Researcher: The target is an SRPBCC family protein from Actinomycetes, and the sequence may be just one domain of it. The binder is a 79-residue minibinder.
Target: MNPDPYPGIHWPPGWGPDRCDSFVNHRRRTSASADTVFARLAAVEEWPKWQRAVDRTEVAEDLAVGSRFVVVSPPHTFDGIVGEFVPPSRFGWAAVGDQLSFYQSWLLLDEPGGGALVIFEEASRGLAALLHATGRAELTRGWLDTLPPEP
Starting binder: MKRILTKKQLLKLLSKFYKEVAKGYKLDTVRAFETVFFRAFFKLKAYFEKNNLELTEEHYDILDGAKDDLFEEFERRRQ

A model of the two together, with the target as the first chain:
């Protein structure tokens, strides 16, 4: 199911659900807390261990808005830039490549009974976004697939 | 209480950060332009947070237009 874009997601200038070549959203309930999910996202150097699409990352410093890193996700090599870093609820980053660029935003909302609602949205541009939109949806589910299930 | 900058002040800051970041790049590809603009915007966002300044919806509209203007200038220069 593809829900409507979530209005609480923050987008940088020129990006958004209506300002991209491909838009993907995923929502998932997990038994993990927002703090736990955020910590996983903030550990960019560990992404290759749980997101199969990511072969390698290069991270030189602690992350904050504007921090830079490299993400190798064949056939792409991305310049990564942190766009939002608000523990435990918001993590956002831009990926800039030759044929694909995107902004990926996470909103993490603790639930009253435990666990969290994970809201993932990604706006993509470039030739790869236009040609492989279905593949992008499947590949991006990988960001959520290893989260603990809802209890 | 957060302060709200004028359009002129906002664009002056964006231009400053854009020029600072652009010094480290060879602006000859769309990839380079996108990277430079993202970095400049995130520097501006960090500056606003540090200085208790509000980024309003009107500011975002202004920044959208400014990005388009910068992209057009980038395209002219590389042709």
């Amino acid at each position: 199911m593809n829900p409507d874009p979530y209005p609480g997601i923050h987008w940088p200038p020129g990006w958004g659900p209506d300002r991209c070549d491909s838009f993907v959203n995923h929502r998932r309930r997990t038994s993990a807390s927002a703090d736990t999910v955020f910590a996983r996202l903030a550990a960019v150097e560990e992404w290759p261990k749980w997101q199969r699409a990511v072969d390698r990352t290069e991270v030189a410093e602690d992350l904050a808005v504007g921090s830079r890193f490299v993400v190798v996700s064949p056939p792409h090599t991305f310049d990564g830039i942190v766009g939002e870093f608000v523990p435990p609820s918001r993590f956002g980053w831009a990926a800039v490549g030759d044929q694909l660029s995107f902004y990926q935003s996470w909103l993490l909302l603790d639930e009253p009974g435990g666990g969290a609602l994970v809201i993932f949205e990604e706006a993509s541009r470039g030739l790869a976004a236009l040609l492989h939109a279905t593949g992008r949806a499947e590949l991006t589910r990988g960001w959520l697939d290893t989260l603990p299930p809802e209890p | 209480m957060k302060r709200i900058l004028t359009k002129k002040q906002l664009l002056k800051l964006l231009s400053k950060f854009y020029k600072e970041v652009a010094k480290g790049y060879k602006l000859d590809t769309v990839r380079a332009f996108e990277t430079v603009f993202f970095r400049a915007f995130f520097k501006l966002k960090a500056y606003f947070e540090k200085n208790n300044l509000e980024l309003t919806e009107e500011h975002y509209d202004i920044l959208d237009g400014a990005k388009d203007d910068l992209f057009e200038e980038f395209e002219r220069r590389r042709q």
Where does the binder sit?

Modeller: On a mostly greasy patch with charged edges. Target loop residues W11, P12, P13, G14 and W15 lie beside strand residues I81, V82, A94 and V96. Around them are the acidic D79 and D98 and the basic R19, R68 and R125. The binder's helix 2 covers the strands with F38 and F42, while R31 forms salt bridges with target D79 and D98. Helix 3 adds Y60, L63 and D64 near P13. Structures and binding effects alike are computed here, not measured; plausible as they are, they remain predictions.

Researcher: The first round is D64M, in helix 3. What happens to an acid swapped for a greasy side chain?

Modeller: Predicted binding is reduced, so the baseline stays as it was. D64 hydrogen-bonds to the backbone of target G14 and forms a salt bridge with target R19. M64 still touches both residues, but only by packing. The likely reason is that an uncharged, nonpolar side chain can't replace those polar contacts.

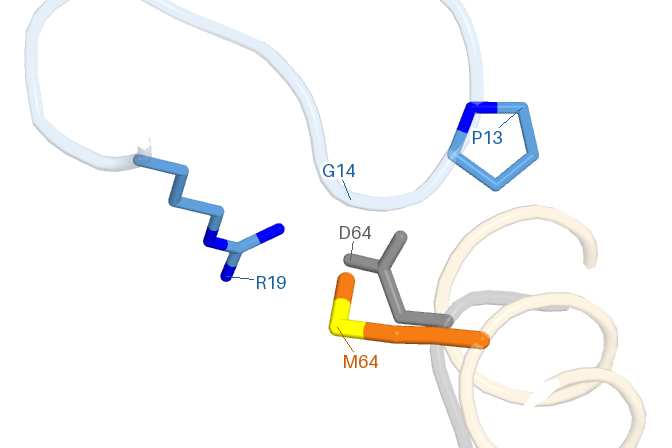
D64M, with the old side chain gray, the new one orange and target P13, G14 and R19 blue. In every panel, a dashed line is a polar contact in that particular model; the description keeps to bonds found in a majority of the models.

Researcher: And D64F, which puts an aromatic ring at the same position?

Modeller: This too is computed to be unfavorable, and D64 remains. F64 packs on target G14 and R19, yet the hydrogen bond and the salt bridge are both gone. Binder F37 also loses its contact with P13. As with M64, the extra greasy surface probably doesn't make up for the lost polar contacts.

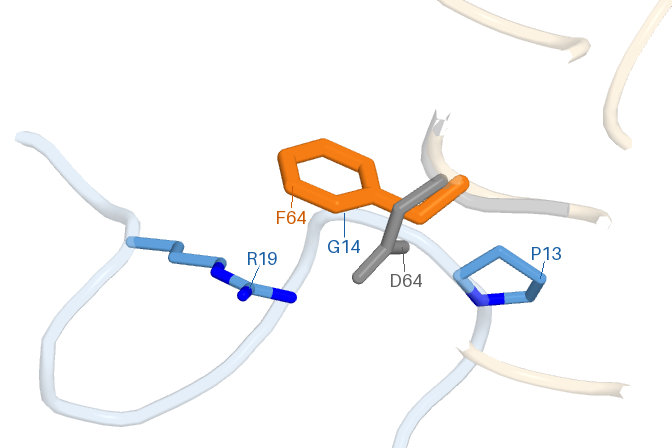
D64F beside target P13, G14 and R19.

Researcher: Now a double substitution in helix 2, E34F with T35L. Both replace polar side chains with greasy ones.

Modeller: The pair is more likely to bind, by the model, and both substitutions join the baseline. E34 had only faint contact with the target, whereas F34 packs on W15, V96, S101 and R125. T35 gave a hydrogen bond to target D79; L35 gives that up and packs on D79, I81 and V96. Greasy side chains plausibly suit this nonpolar part of the site, but the two changes came together, so neither can be credited alone.

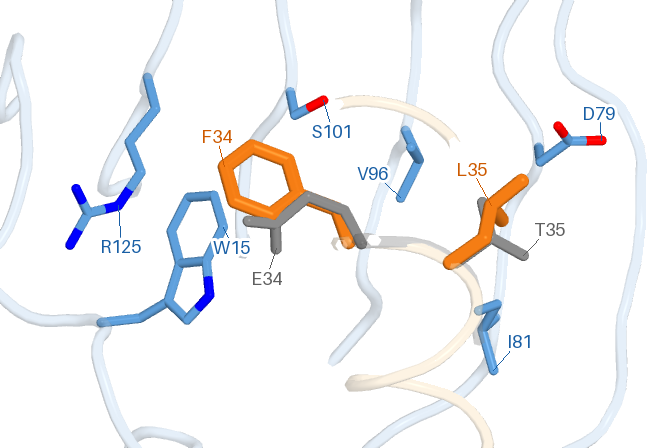
E34F and T35L facing target W15, D79, I81, V96, S101 and R125.

Researcher: Next is K67Y in helix 3, a positive charge traded for an aromatic ring.

Modeller: Predicted binding is improved again, and Y67 enters the baseline. K67 touched target G14 but sat near R125, which carries the same charge. Y67 packs on P13 and G14 and hydrogen-bonds to R125. Relief from that repulsion, together with a larger aromatic surface, probably accounts for the gain.

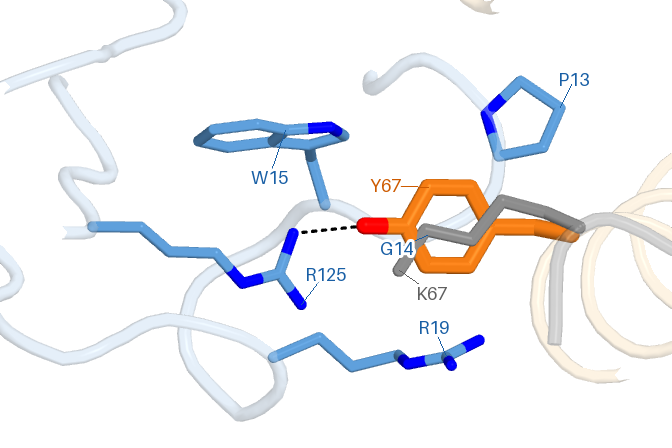
K67Y near target P13, G14, W15, R19 and R125.

Researcher: With F34, L35 and Y67 in place, what does L35Y plus D68E do?

Modeller: Taken together, they leave predicted binding unchanged, and neither is kept. In helix 2, Y35 packs on the same target residues as L35: D79, I81 and V96. In helix 3, D68 forms a salt bridge with target R19 that E68 loses, despite having the same charge. That bridge may contribute little, though a paired change can't prove it.

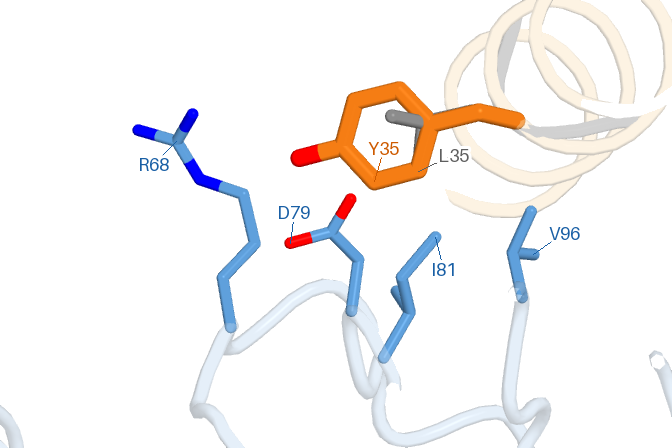
L35Y against target R68, D79, I81 and V96.

Researcher: F41M, then, also in helix 2: a ring becomes a flexible chain.

Modeller: No real change is predicted, so F41 stays. It packs on target P12 and P13, while M41 keeps only the P13 contact. Both side chains are nonpolar, which may be all this spot asks for.

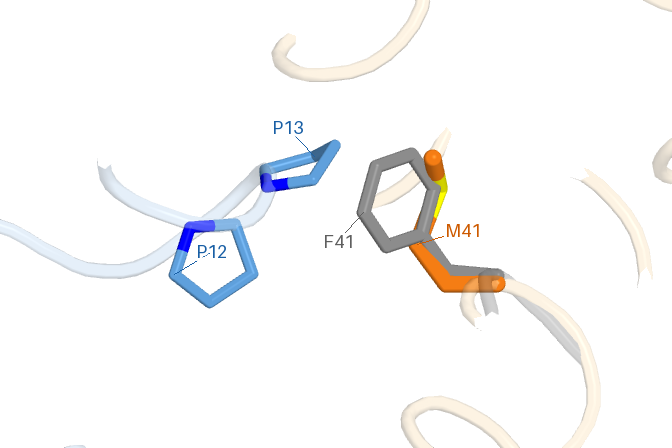
F41M at target P12 and P13.

Researcher: What about L63F with D64N, neighbors in helix 3? The second removes the charge from D64 but keeps it polar.

Modeller: Predicted binding holds steady, and the baseline keeps L63 and D64. F63 packs on target P13, just as L63 did. N64 loses the salt bridge with R19 but keeps the hydrogen bond to the backbone of G14. Since M64 and F64 lost both and fared worse, that hydrogen bond may matter more than the charge, although L63F could be masking a cost.

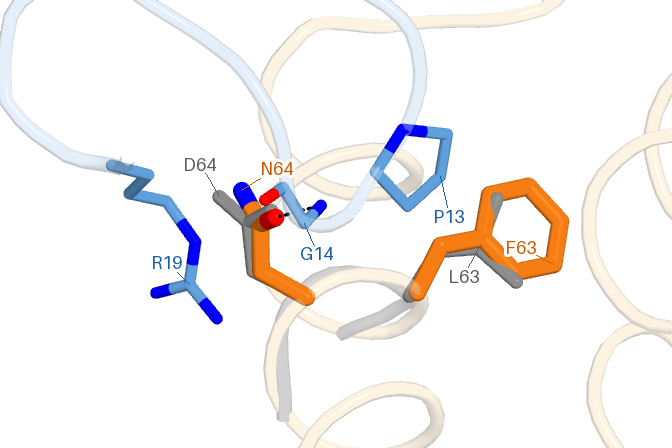
L63F and D64N around target P13, G14 and R19.

Researcher: R31K in helix 2 keeps the positive charge but changes the group that carries it. Does that matter?

Modeller: Not by the model, which rates the two about equal; R31 is retained. R31 hydrogen-bonds to the backbone of target T77 and V96, pairs with D79 and D98, and packs on V96, G97 and D98. K31 keeps the packing and the salt bridge with D98, but loses the rest. Retaining a positive charge beside these acids is probably what counts.

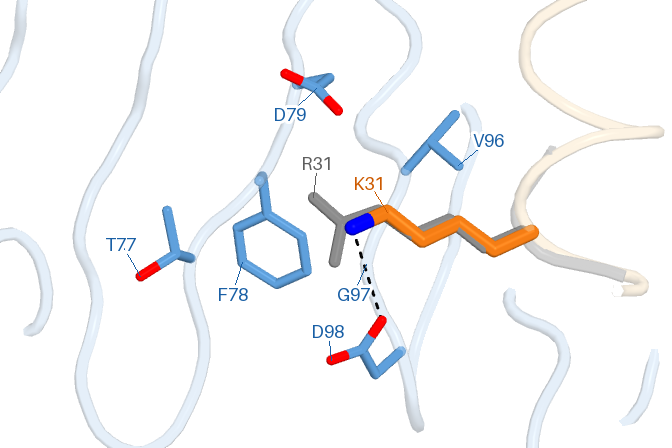
R31K among target T77, F78, D79, V96, G97 and D98.

Researcher: Y25T moves to a binder loop and shrinks the side chain.

Modeller: The effect is neutral, and Y25 stays. It only grazes target R68, and T25 makes no steady contact at all. There was little to lose here.

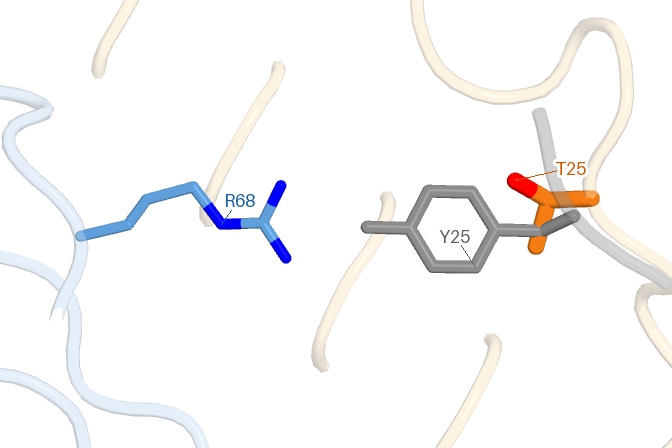
Y25T near target R68.

Researcher: D68Q now tests position 68 alone, removing its charge.

Modeller: Predicted binding is again unchanged, with D68 left in place. Q68 makes no steady contact, so the salt bridge with target R19 disappears, as it did with E68. This time nothing else was altered, which strengthens the inference that the bridge adds little.

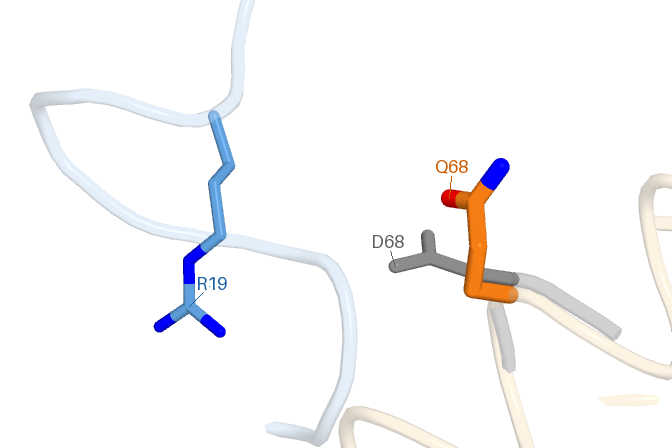
D68Q and target R19.

Researcher: Would a bigger ring help at position 34? The round is F34W.

Modeller: It makes no predicted difference, so F34 remains. W34 still packs on target W15, S101 and R125 but loses V96. Elsewhere, Y67 loses its hydrogen bond to R125. The larger aromatic seems tolerated, without an evident benefit from its size.

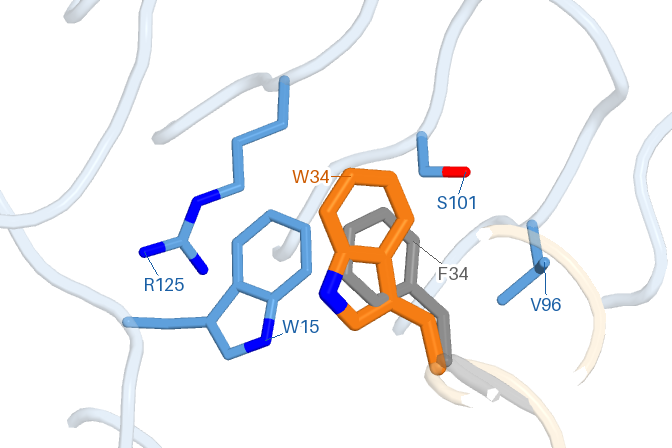
F34W beside target W15, V96, S101 and R125.

Researcher: R31K returns, this time with S15K in helix 1.

Modeller: The combination comes out level with the baseline, which keeps S15 and R31. Neither S15 nor K15 has steady contact with the target. K31 holds salt bridges with both D79 and D98 here, and again lacks the backbone hydrogen bonds. That fits the earlier reading that a positive charge is enough at position 31.

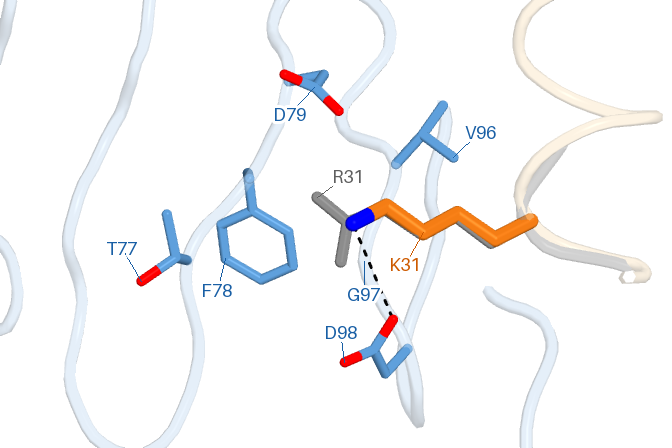
R31K, from the pair with S15K, near target T77, F78, D79, V96, G97 and D98.

Researcher: And R31L, which removes that charge altogether?

Modeller: This one is less likely to bind, by the model, and R31 stays. L31 still packs on target V96, G97 and D98, but every hydrogen bond and salt bridge is lost. K31 also lost the backbone hydrogen bonds without a predicted penalty, so the missing charge is the likelier cause.

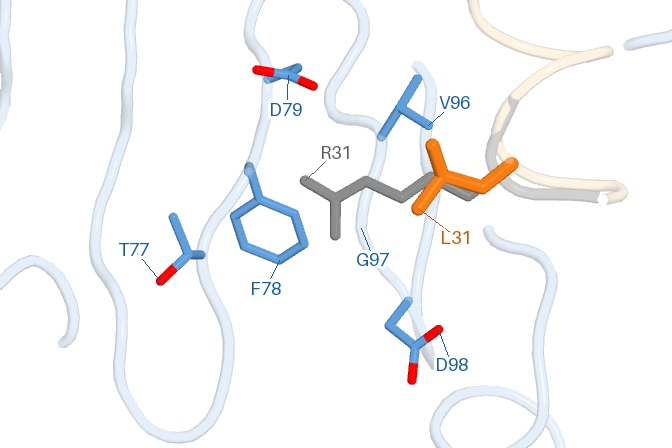
R31L facing target T77, F78, D79, V96, G97 and D98.

Researcher: L35V trims the greasy side chain at position 35. Is the smaller one enough?

Modeller: It appears to be: predicted binding doesn't shift, and L35 is kept. V35 packs on target D79 and V96 but no longer on I81. Binder Y25 gains a hydrogen bond to R68, which may or may not offset that loss.

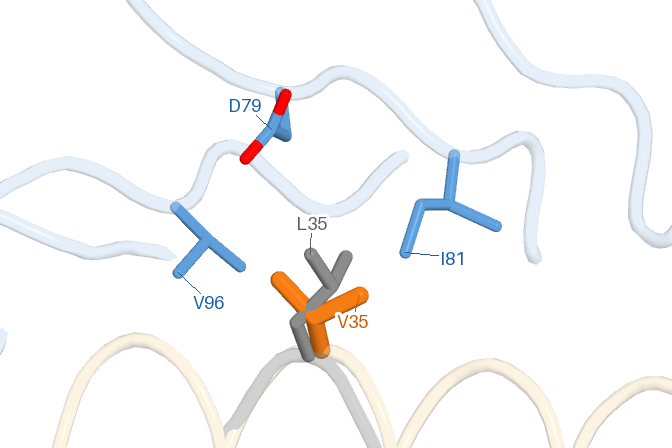
L35V against target D79, I81 and V96.

Researcher: Y25V comes with R39A, so a loop residue and a helix 2 residue both get smaller.

Modeller: Together they are computed to be neutral, and both originals stay. V25 loses the faint contact with target R68. R39 packs on R68 despite their like charges, while A39 only brushes I81. Losing the packing and losing the repulsion might cancel out, but the contacts can't settle it.

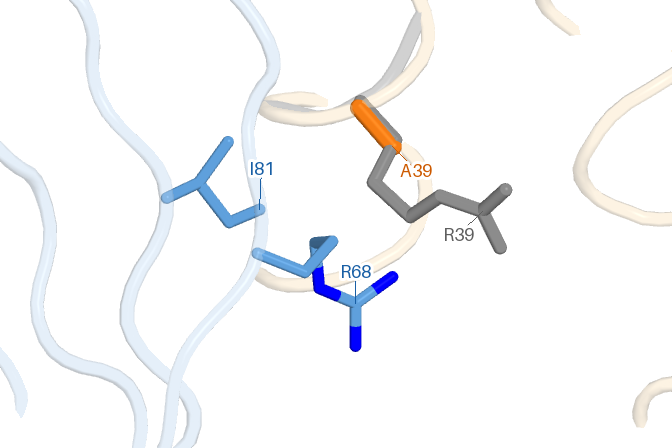
R39A, from the pair with Y25V, near target R68 and I81.

Researcher: F41M is back, paired with Y60A in helix 3. Can the site spare both rings?

Modeller: The prediction says yes: binding is unchanged, and F41 and Y60 are retained. M41 keeps its packing on target P13 but not on P12. Y60 also packs on P13, and A60 is too small to keep a steady contact. Other binder residues still cover P13, which may explain the tolerance.

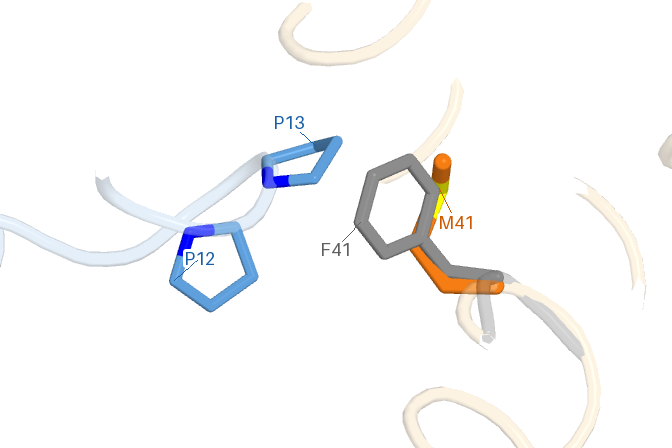
F41M, from the pair with Y60A, at target P12 and P13.

Researcher: Y67W swaps one aromatic for a larger one. Does the hydrogen bond to R125 matter?

Modeller: Apparently not much, since predicted binding stays the same; Y67 is kept. W67 packs on target P13, G14 and R125 without that hydrogen bond. Like Y67, it is aromatic and uncharged, which may be what this position needs.

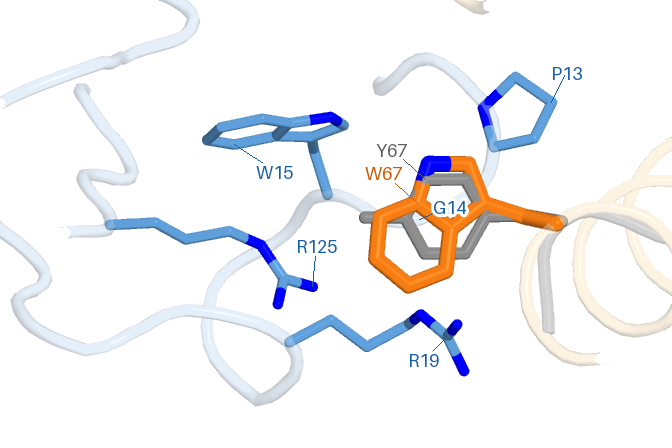
Y67W near target P13, G14, W15, R19 and R125.

Researcher: With the rounds finished, which design stands?

Modeller: The starting binder with E34F, T35L and K67Y. Its predicted binding is far better than the start's, and its modelled interface is confident.
Final binder: MKRILTKKQLLKLLSKFYKEVAKGYKLDTVRAFFLVFFRAFFKLKAYFEKNNLELTEEHYDILDGAYDDLFEEFERRRQ

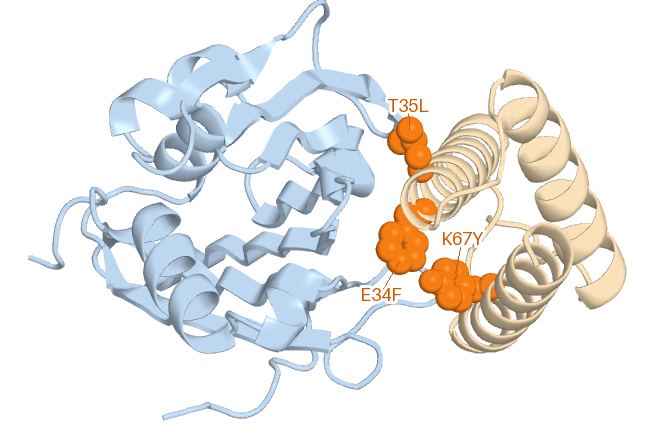
The whole complex, target pale blue and binder pale orange, with the changed side chains as orange spheres.

Researcher: What does this target want from a binder?

Modeller: The predictions favor a greasy helix 2 flanked by a few well-placed polar groups. Position 34 suits a large aromatic, F or W, against target W15 and R125. Position 35 accepts L, V or Y near D79 and V96, though the original gain came from changing 34 and 35 together. F38 and F42 cover much of the nonpolar surface, but no round tested them.

Position 31 should stay positive, R or K, beside target D79 and D98. Position 64 should keep a side chain that can hydrogen-bond to the backbone of G14: D does, and N seems to serve, though it was tried only alongside L63F. Position 67 favors an uncharged aromatic, Y or W, near P13, G14 and R125.

What to avoid is a purely greasy side chain at 31 or 64, and probably a positive charge at 67, close to R125. Positions 25, 41 and 68 look forgiving, as do 39 and 60, though those two were changed only in pairs. Even the salt bridge from D68 to target R19 seems dispensable, so a contact in the model isn't always one that predicted binding depends on.